A phenylalanine sits in the middle of this site, on a helix it shares with leucines and a valine. It belongs to our target, a reverse transcriptase zinc-binding domain-containing protein from hard ticks (Ixodidae), and facing it is a helical minibinder of 85 residues.

Target: MRRDNVFRPVCAGGLGLVHLFIKQLVSRFFYFRDCAHPLLRTFVQVNFADVLPSLVVSTYFASPPYLQGFMREVYESVRFLTARFSHDYLFSISRKELYNDLLDMLFPAPLYRSLYIGLSGHDVLVRVKKMPISPISKTFFYKVHTETLPVKAWLSTRGIFVSSINCRLCDVPETIEHCFISCKDAILFWDVLQRAFKKQLDLNPHSIRYLVPPKSNAMPVDMLLLMGMHSLWKTRMLDRHAEPMVSSRSHFVQMTVQLKDFYEQLQFQPDWYPQFMESTALIPF

Starting binder: MSREEKVLKFAIEIFGSDEITPEQYQQASNLYDKLLSVMEAKSKEELREVIKELREEAKKAEEEGNEFPADLAELLANYIEKKLQ

Predicted complex (target, then binder):
């Protein structure tokens, strides 16, 4: 018998089993978040003190063997939620709102509706799954989200030989944060996009990992961020493999052409679509 | 009774097991020391308020389906109450 009962596969069947799974997740998470009594917090905090970094960013699937029973259920519930929701959301959300968002995870709105009216959900994995972008772009984001993207720093920790862990342009360690936020090429690229879209993007390690959800019927800044990051990555990989160079702006424009082909085939386009396409025409080469 | 023996007994009560791992012992030890600190720092009236708080937490946890922390909160409240008698 496995010890991970909290995350046993949920049957796709009746609402009763879904209700119990969601109720347990919610009860364990809110105990973790809201346990304020000093004596009870001492017990909870000691049990998680040495595993908190792995809860947030772990690519390792094994659970700590010393966590058993209730504390194991808390760990798995927090792990499940932090894999899908941002920390800011989880630390501010009410019990009722989280329960409803978990129901939406299991019974999502139809795909065509999400394309027209925007997603109000906070589950980044659901949002990315529904984006009308290539499977390759989605796989790229999952690697950013799980911190398994093969940046040089990551390759080095996995024992794969790299002649240097540094970004060739900036001569500092090539990390996910560097590639998409602090690199000179990334700064320039995002400045170009922000001017073209007349939108200030929230560019920090947390926002690129969880993507800021758009407001209903607003421009999909989460998709914009993903497409931009993937464009930067494509250019970086061409440089790493000494292949003929294609700029990040060119990769991005190519992705917008594919996006245009998708939306022009629909009977109706989202309210944000005309402004989005106007903005992509402003991107200088 | 030595501190170590008191902590072990406390761990057995918390985890409901005769076989206490070193990690469980450390968890119980940390909680035991905090509990003693609270009992030494507070008046009898303040400790009665702590008992009330713990029993309110136990009831809340039980209502939310968090049975282990409900039992733990009650255990702590009973321990403090016994020391006040």
């Amino acid at each position: 018998m496995r010890r991970d009962n909290v995350f046993r596969p949920v049957c796709a069947g009746g609402l009763g089993l879904v209700h119990l799974f969601i109720k347990q997740l919610v009860s364990r998470f809110f105990y973790f978040r809201d346990c304020a009594h000093p004596l009870l917090r001492t017990f909870v905090q000691v049990n998680f003190a040495d595993v908190l970094p792995s809860l947030v960013v772990s690519t390792y699937f094994a659970s700590p063997p010393y966590l058993q029973g209730f504390m194991r259920e808390v760990y798995e519930s927090v792990r499940f939620l932090t894999a899908r929701f941002s920390h800011d959301y989880l630390f501010s959300i009410s019990r009722k709102e989280l329960y409803n968002d978990l129901l939406d995870m299991l019974f999502p709105a139809p795909l065509y509706r999400s394309l027209y009216i925007g997603l109000s959900g906070h589950d980044v994995l659901v949002r990315v799954k529904k984006m009308p972008i290539s499977p390759i772009s989605k796989t790229f984001f999952y690697k950013v989200h799980t911190e398994t993207l093969p940046v040089k720093a990551w390759l080095s920790t996995r024992g794969i030989f790299v002649s240097s862990i540094n970004c060739r342009l900036c001569d500092v360690p090539e990390t996910i944060e560097h590639c998409f936020i602090s690199c000179k090429d990334a700064i320039l690229f995002w400045d170009v996009l922000q001017r073209a879209f007349k939108k200030q993007l929230d560019l920090n390690p947390h926002s690129i990992r969880y993507l800021v959800p758009p407001k209903s019927n607003a421009m999909p800044v989460d998709m914009l961020l993903l497409m931009g990051m993937h464009s930067l990555w494509k250019t970086r990989m061409l440089d790493r493999h000494a292949e003929p160079m294609v700029s990040s702006r060119s990769h991005f424009v190519q992705m917008t052409v594919q996006l245009k082909d998708f939306y022009e085939q629909l009977q109706f386009q989202p309210d944000w679509y005309p402004q989005f396409m106007e903005s992509t025409a402003l991107i200088p080469f | 009774m030595s501190r170590e023996e008191k902590v072990l007994k406390f761990a057995i009560e918390i985890f409901g097991s005769d076989e206490i791992t070193p990690e469980q012992y450390q968890q119980a030890s940390n909680l035991y020391d905090k509990l003693l600190s609270v009992m030494e720092a507070k008046s009898k009236e303040e400790l009665r308020e702590v008992i009330k708080e713990l029993r309110e937490e136990a009831k809340k946890a039980e209502e939310e389906g968090n049975e282990f922390p409900a039992d733990l909160a009650e255990l702590l409240a009973n321990y403090i109450e016994k020391k006040l008698q």

The structures here are computed, so every effect on binding is a prediction, not a measurement. Each candidate mutates the template, the best binder so far, and replaces it only by outperforming it.

## N30A

N30, on binder helix 2, rests against the target's V46. What happens when it shrinks to alanine?

Prediction: The modelled interaction gets stronger, and N30A enters the template. Alanine keeps the contact, and the binder's Q27 now also meets V46. A methyl group probably suits this hydrophobic neighbor better than a polar amide does.

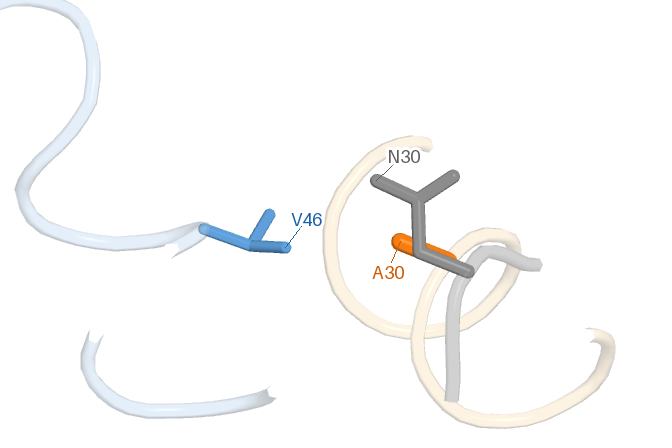
N30A beside V46, with the old side chain gray, the new one orange and target residues blue. Here and below, any dashes link polar atoms that lie close in one sampled model; the text counts only contacts that most of the models share.

## E23L

On the same helix, E23 lies against the target's Y66. How does leucine fare there?

Prediction: It comes out behind. L23 still touches Y66 and finds no new partner, so the contacts leave the loss unexplained.

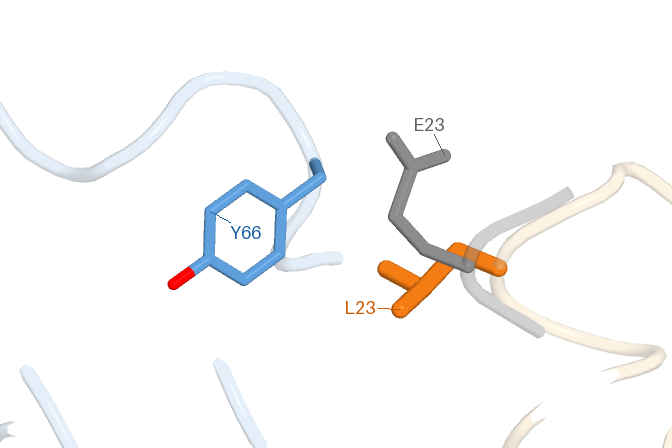
E23L next to the target's Y66.

## E64D

E64, on binder helix 3, has a backbone hydrogen bond with the target's S27 and both packing and a salt bridge with its R95. Does a shorter acid matter?

Prediction: The mutation is predicted to be harmless but is not adopted. Aspartate gives up the packing while keeping both polar links.

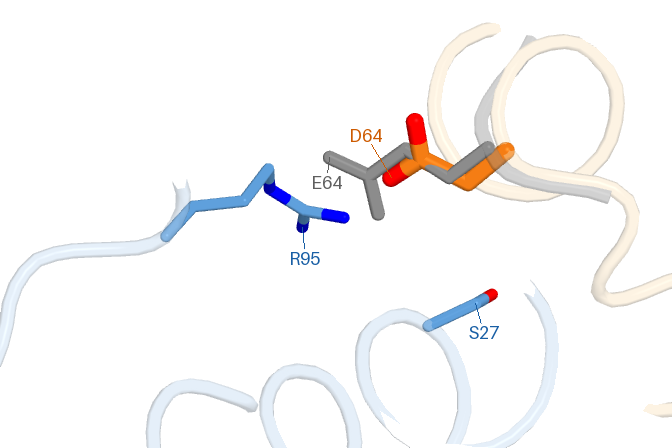
E64D with the target's S27 and R95.

## L35H

L35, on binder helix 2, packs against the target's L39. Can histidine take its place?

Prediction: The predicted effect is strongly negative. H35 only grazes L39, suggesting that a flat, polar ring cannot reproduce the fit between two leucines.

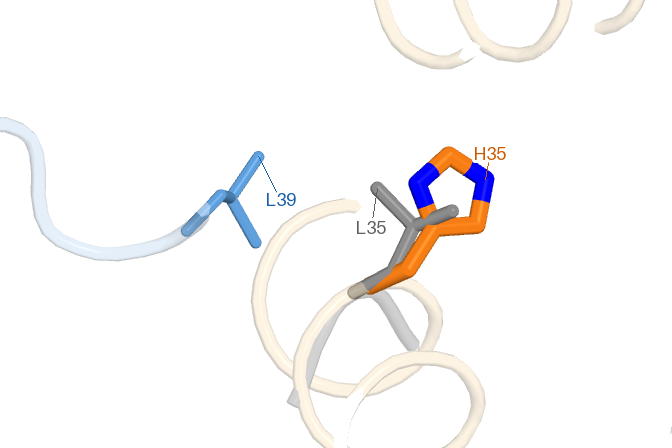
L35H near the target's L39.

## E23R

The binder's E23 offers a negative charge beside the target's Y66. What if that charge is reversed?

Prediction: The modelled interaction is about as strong as before, and E23 stays. Arginine retains Y66 and adds a salt bridge to the target's D50 and a hydrogen bond to its N47 backbone. Elsewhere, binder E64 stops packing against R95. The new polar bonds may only repay the cost of displacing water.

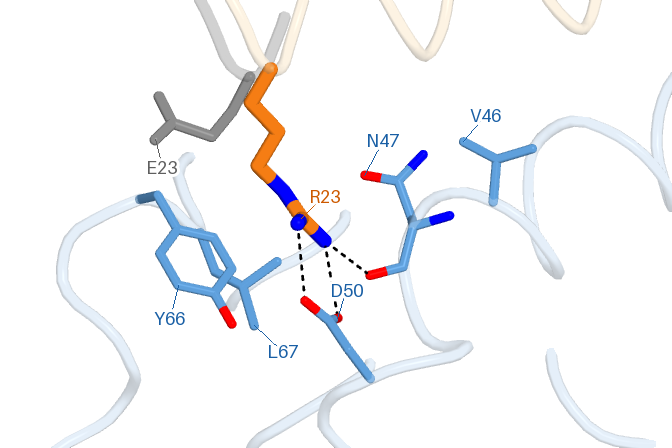
E23R among target residues V46, N47, D50, Y66 and L67.

## E57N

E57, on binder helix 3, leans on the target's H37 and L40. What does a shorter, neutral asparagine do?

Prediction: It comes out level, leaving the template unchanged. N57 keeps L40 but loses H37, so neither that contact nor the charge seems essential.

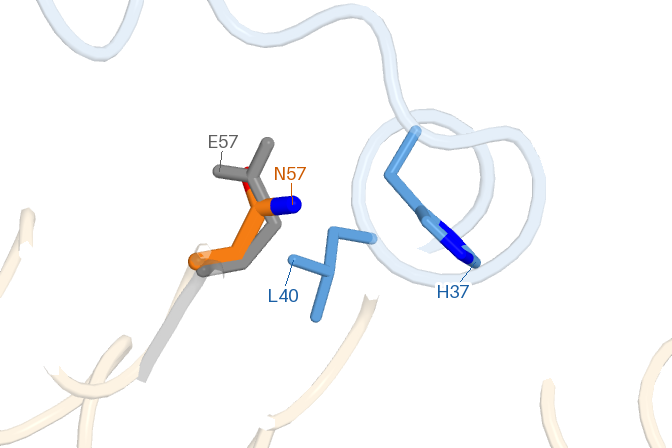
E57N with the target's H37 and L40.

## Q24M/L54I/E57A/F68Y

The binder's Q24 brushes target Q68, its L54 and E57 both meet target H37 and L40, and its F68 lies against target F43 and F70. What if all four change together?

Prediction: This candidate is expected to be a much weaker binder. M24 has no stable contact, I54 trades L40 for L39, A57 hardly reaches its partners, and Y68 keeps both. Thinner packing around the target's L40 could be responsible, as could burying the tyrosine hydroxyl, but no single mutation can be blamed.

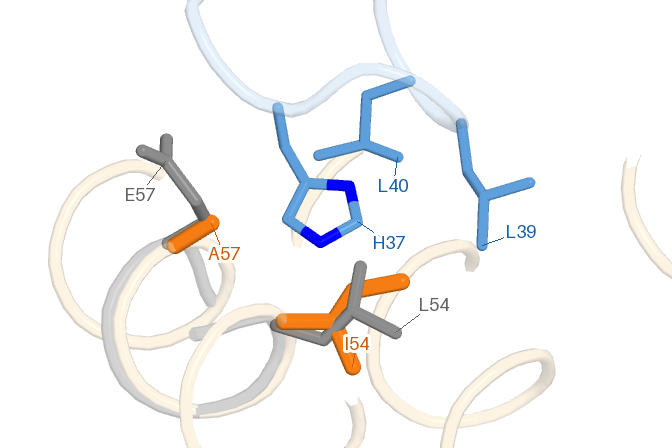
L54I and E57A around the target's H37, L39 and L40.

## E64A

The binder's E64 pairs with target R95 and shares a backbone hydrogen bond with target S27. What follows from cutting it to alanine?

Prediction: The predicted effect is neutral, and the template stands. Only the backbone bond survives, which suggests the salt bridge contributes little.

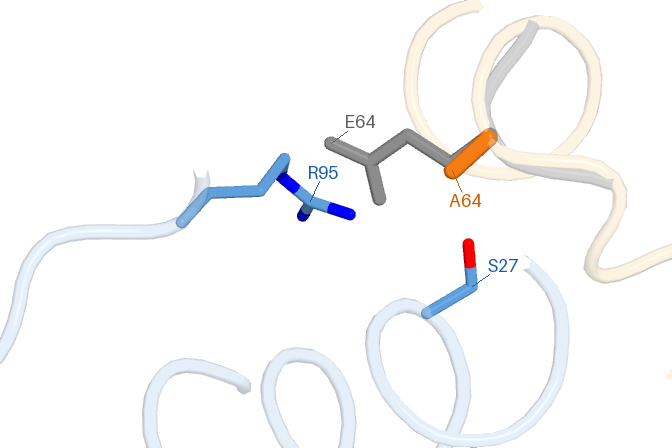
E64A with the target's S27 and R95.

## L54T

L54, on binder helix 3, touches the target's H37 and L40. How does a small, polar threonine compare?

Prediction: It is predicted to be harmless, though it is not carried forward. T54 loses L40 but packs against H37 and hydrogen-bonds to it. Meanwhile, binder L76 picks up target L39, and binder E64 loses its packing with R95. These shifts may cancel out.

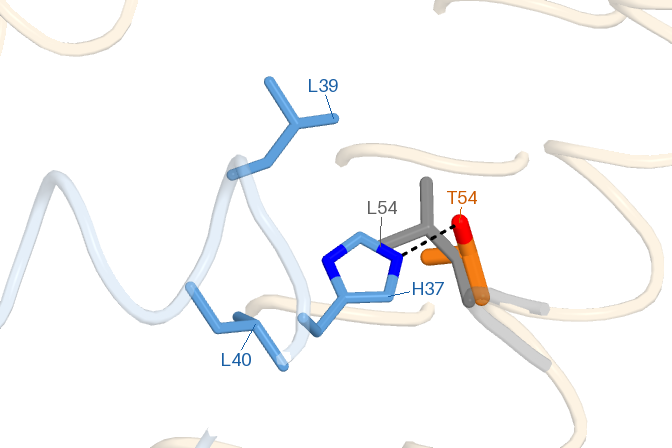
L54T beside the target's H37, L39 and L40.

## A73M

A73, on binder helix 4, sits against the target's L40. What does a long, flexible methionine bring?

Prediction: The modelled interaction gets far weaker. No reliable binding arrangement emerges, perhaps because the longer side chain has nowhere to go.

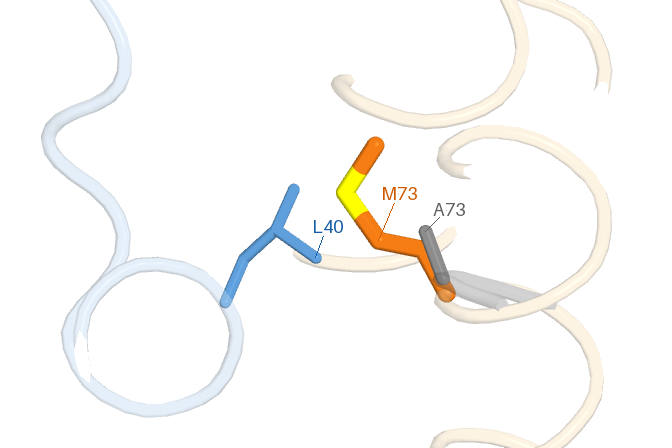
A73M near the target's L40.

## A73I

Isoleucine is branched and less extended than methionine. How does it do in place of A73, against the target's L40?

Prediction: This candidate falls far behind, and its position on the target is uncertain. Crowding is again a plausible cause.

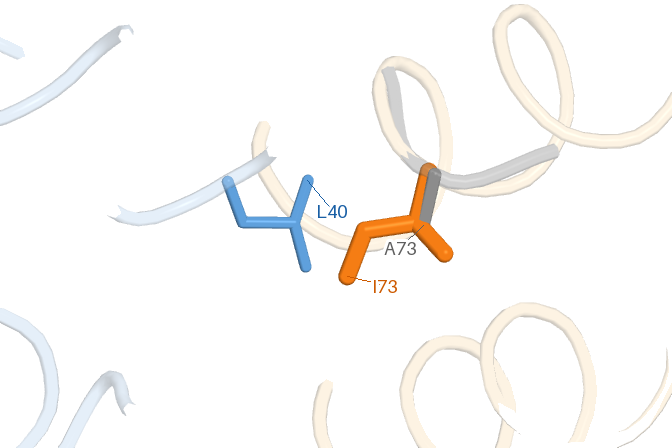
A73I laid onto the template's pose, beside the target's L40.

## A73V

Valine adds just two methyl groups to alanine. What does that smaller step do where A73 meets the target's L40?

Prediction: Even this is predicted to be very harmful, with no convincing complex. All three larger residues fare badly, which points to a tight space, although valine and isoleucine also suit helices less well.

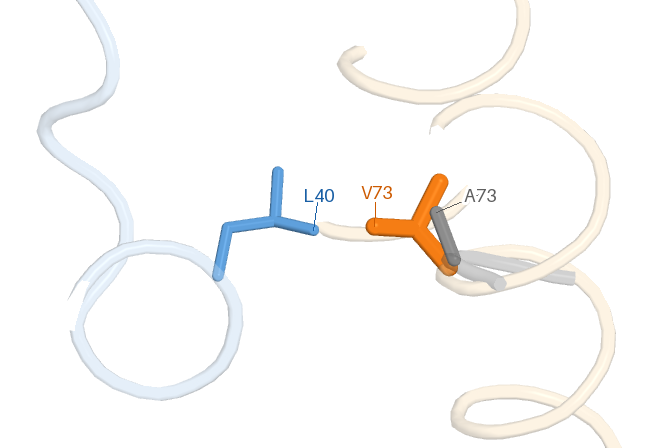
A73V near the target's L40.

## K34W

K34, on binder helix 2, lies along the target's L39 and T42. What about tryptophan's broad ring here?

Prediction: A much weaker binder is expected. The candidate cannot be placed on the target with confidence. Lysine's slim, flexible chain may fit where a rigid ring cannot.

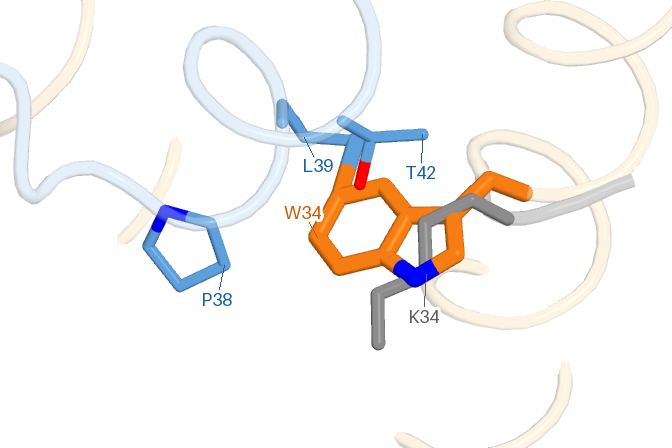
K34W with the target's P38, L39 and T42.

## F15Y

F15, on binder helix 1, meets F43, the target's central phenylalanine. Does adding a hydroxyl make a difference?

Prediction: The predicted effect is positive, and F15Y joins N30A in the template. Y15 preserves the aromatic contact with F43 and gains no other, so the contacts do not reveal why it helps.

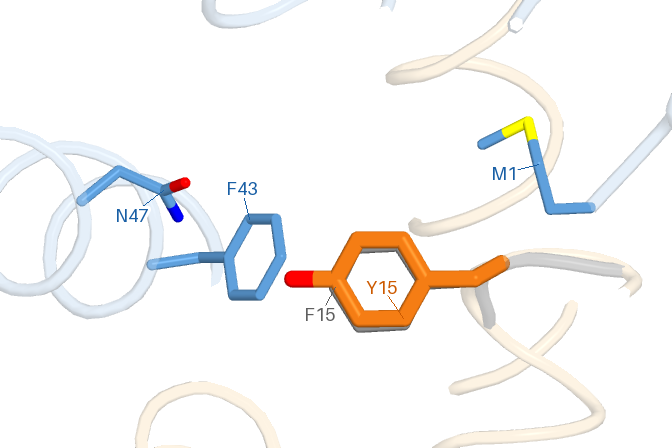
F15Y with target M1, F43 and N47, the old binder laid onto the new pose.

## E23F/Q27S/E64D/I80V

The binder's E23 touches target Y66, and its Q27 packs against target V46 and N47, hydrogen-bonding to the latter. Its E64 pairs with target R95, while its I80 skims target L39. How do these four mutations fare together?

Prediction: They come out ahead, and all are kept. F23 spreads across the target's N47, Y66 and L67, while S27 makes only glancing contact. D64 holds the salt bridge and has a backbone hydrogen bond with the target's S27. V80 has no lasting contact, and binder L54 gains target L39. The wider reach of F23, perhaps given room by the small serine, is a plausible explanation. However, only E64D has been tried alone, with no effect on an earlier template, so the credit belongs to the set.

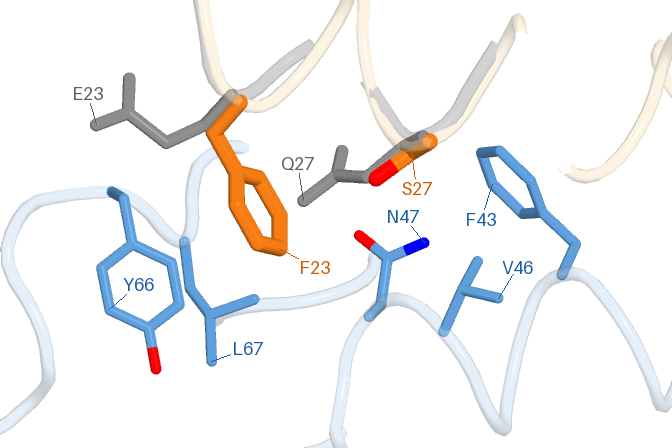
E23F and Q27S among target residues F43, V46, N47, Y66 and L67.

## What this target wants

The best design overall is F15Y/E23F/Q27S/N30A/E64D/I80V. It is expected to be a far stronger binder than the starting design, and its interface is modelled with confidence.

Final binder: MSREEKVLKFAIEIYGSDEITPFQYQSASALYDKLLSVMEAKSKEELREVIKELREEAKKAEEDGNEFPADLAELLANYVEKKLQ

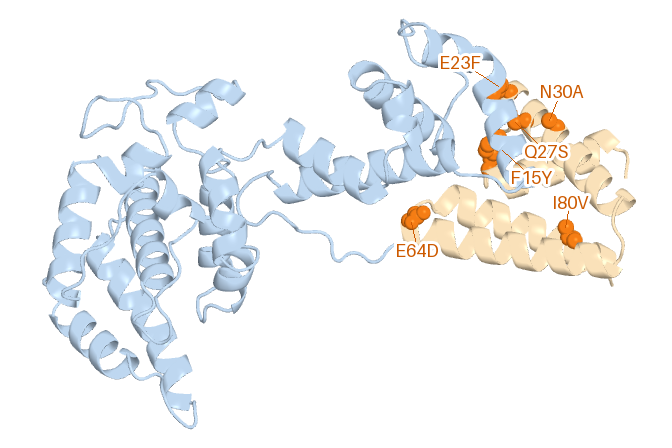
The final complex, with the target pale blue, the binder pale orange and side chains that differ from the start as orange spheres.

The predictions favor close hydrophobic packing over the target's L39, L40, F43 and V46. The binder's Y15, L31, F68 and L72 surround F43 with aromatic rings and leucines, while its K34 and L35 cover L39. Alanine is preferred at binder position 30, opposite V46, and especially at 73, opposite L40. Phenylalanine at binder position 23 is favored in the company of its fellow mutations.

Farther along, the binder's G65, N66 and P69 engage the patch formed by target S27, R28, Y31 and F70, though no candidate tests them. Binder positions 54, 57 and 64 tolerate the single mutations tried, and adding or removing a salt bridge at the edges has little predicted effect.

The predictions argue against enlarging the binder's A73, replacing its K34 with a bulky ring, or putting a polar ring in place of its L35. They also disfavor E23L and the combination Q24M/L54I/E57A/F68Y. On this surface, a side chain's shape appears to matter as much as its hydrophobicity.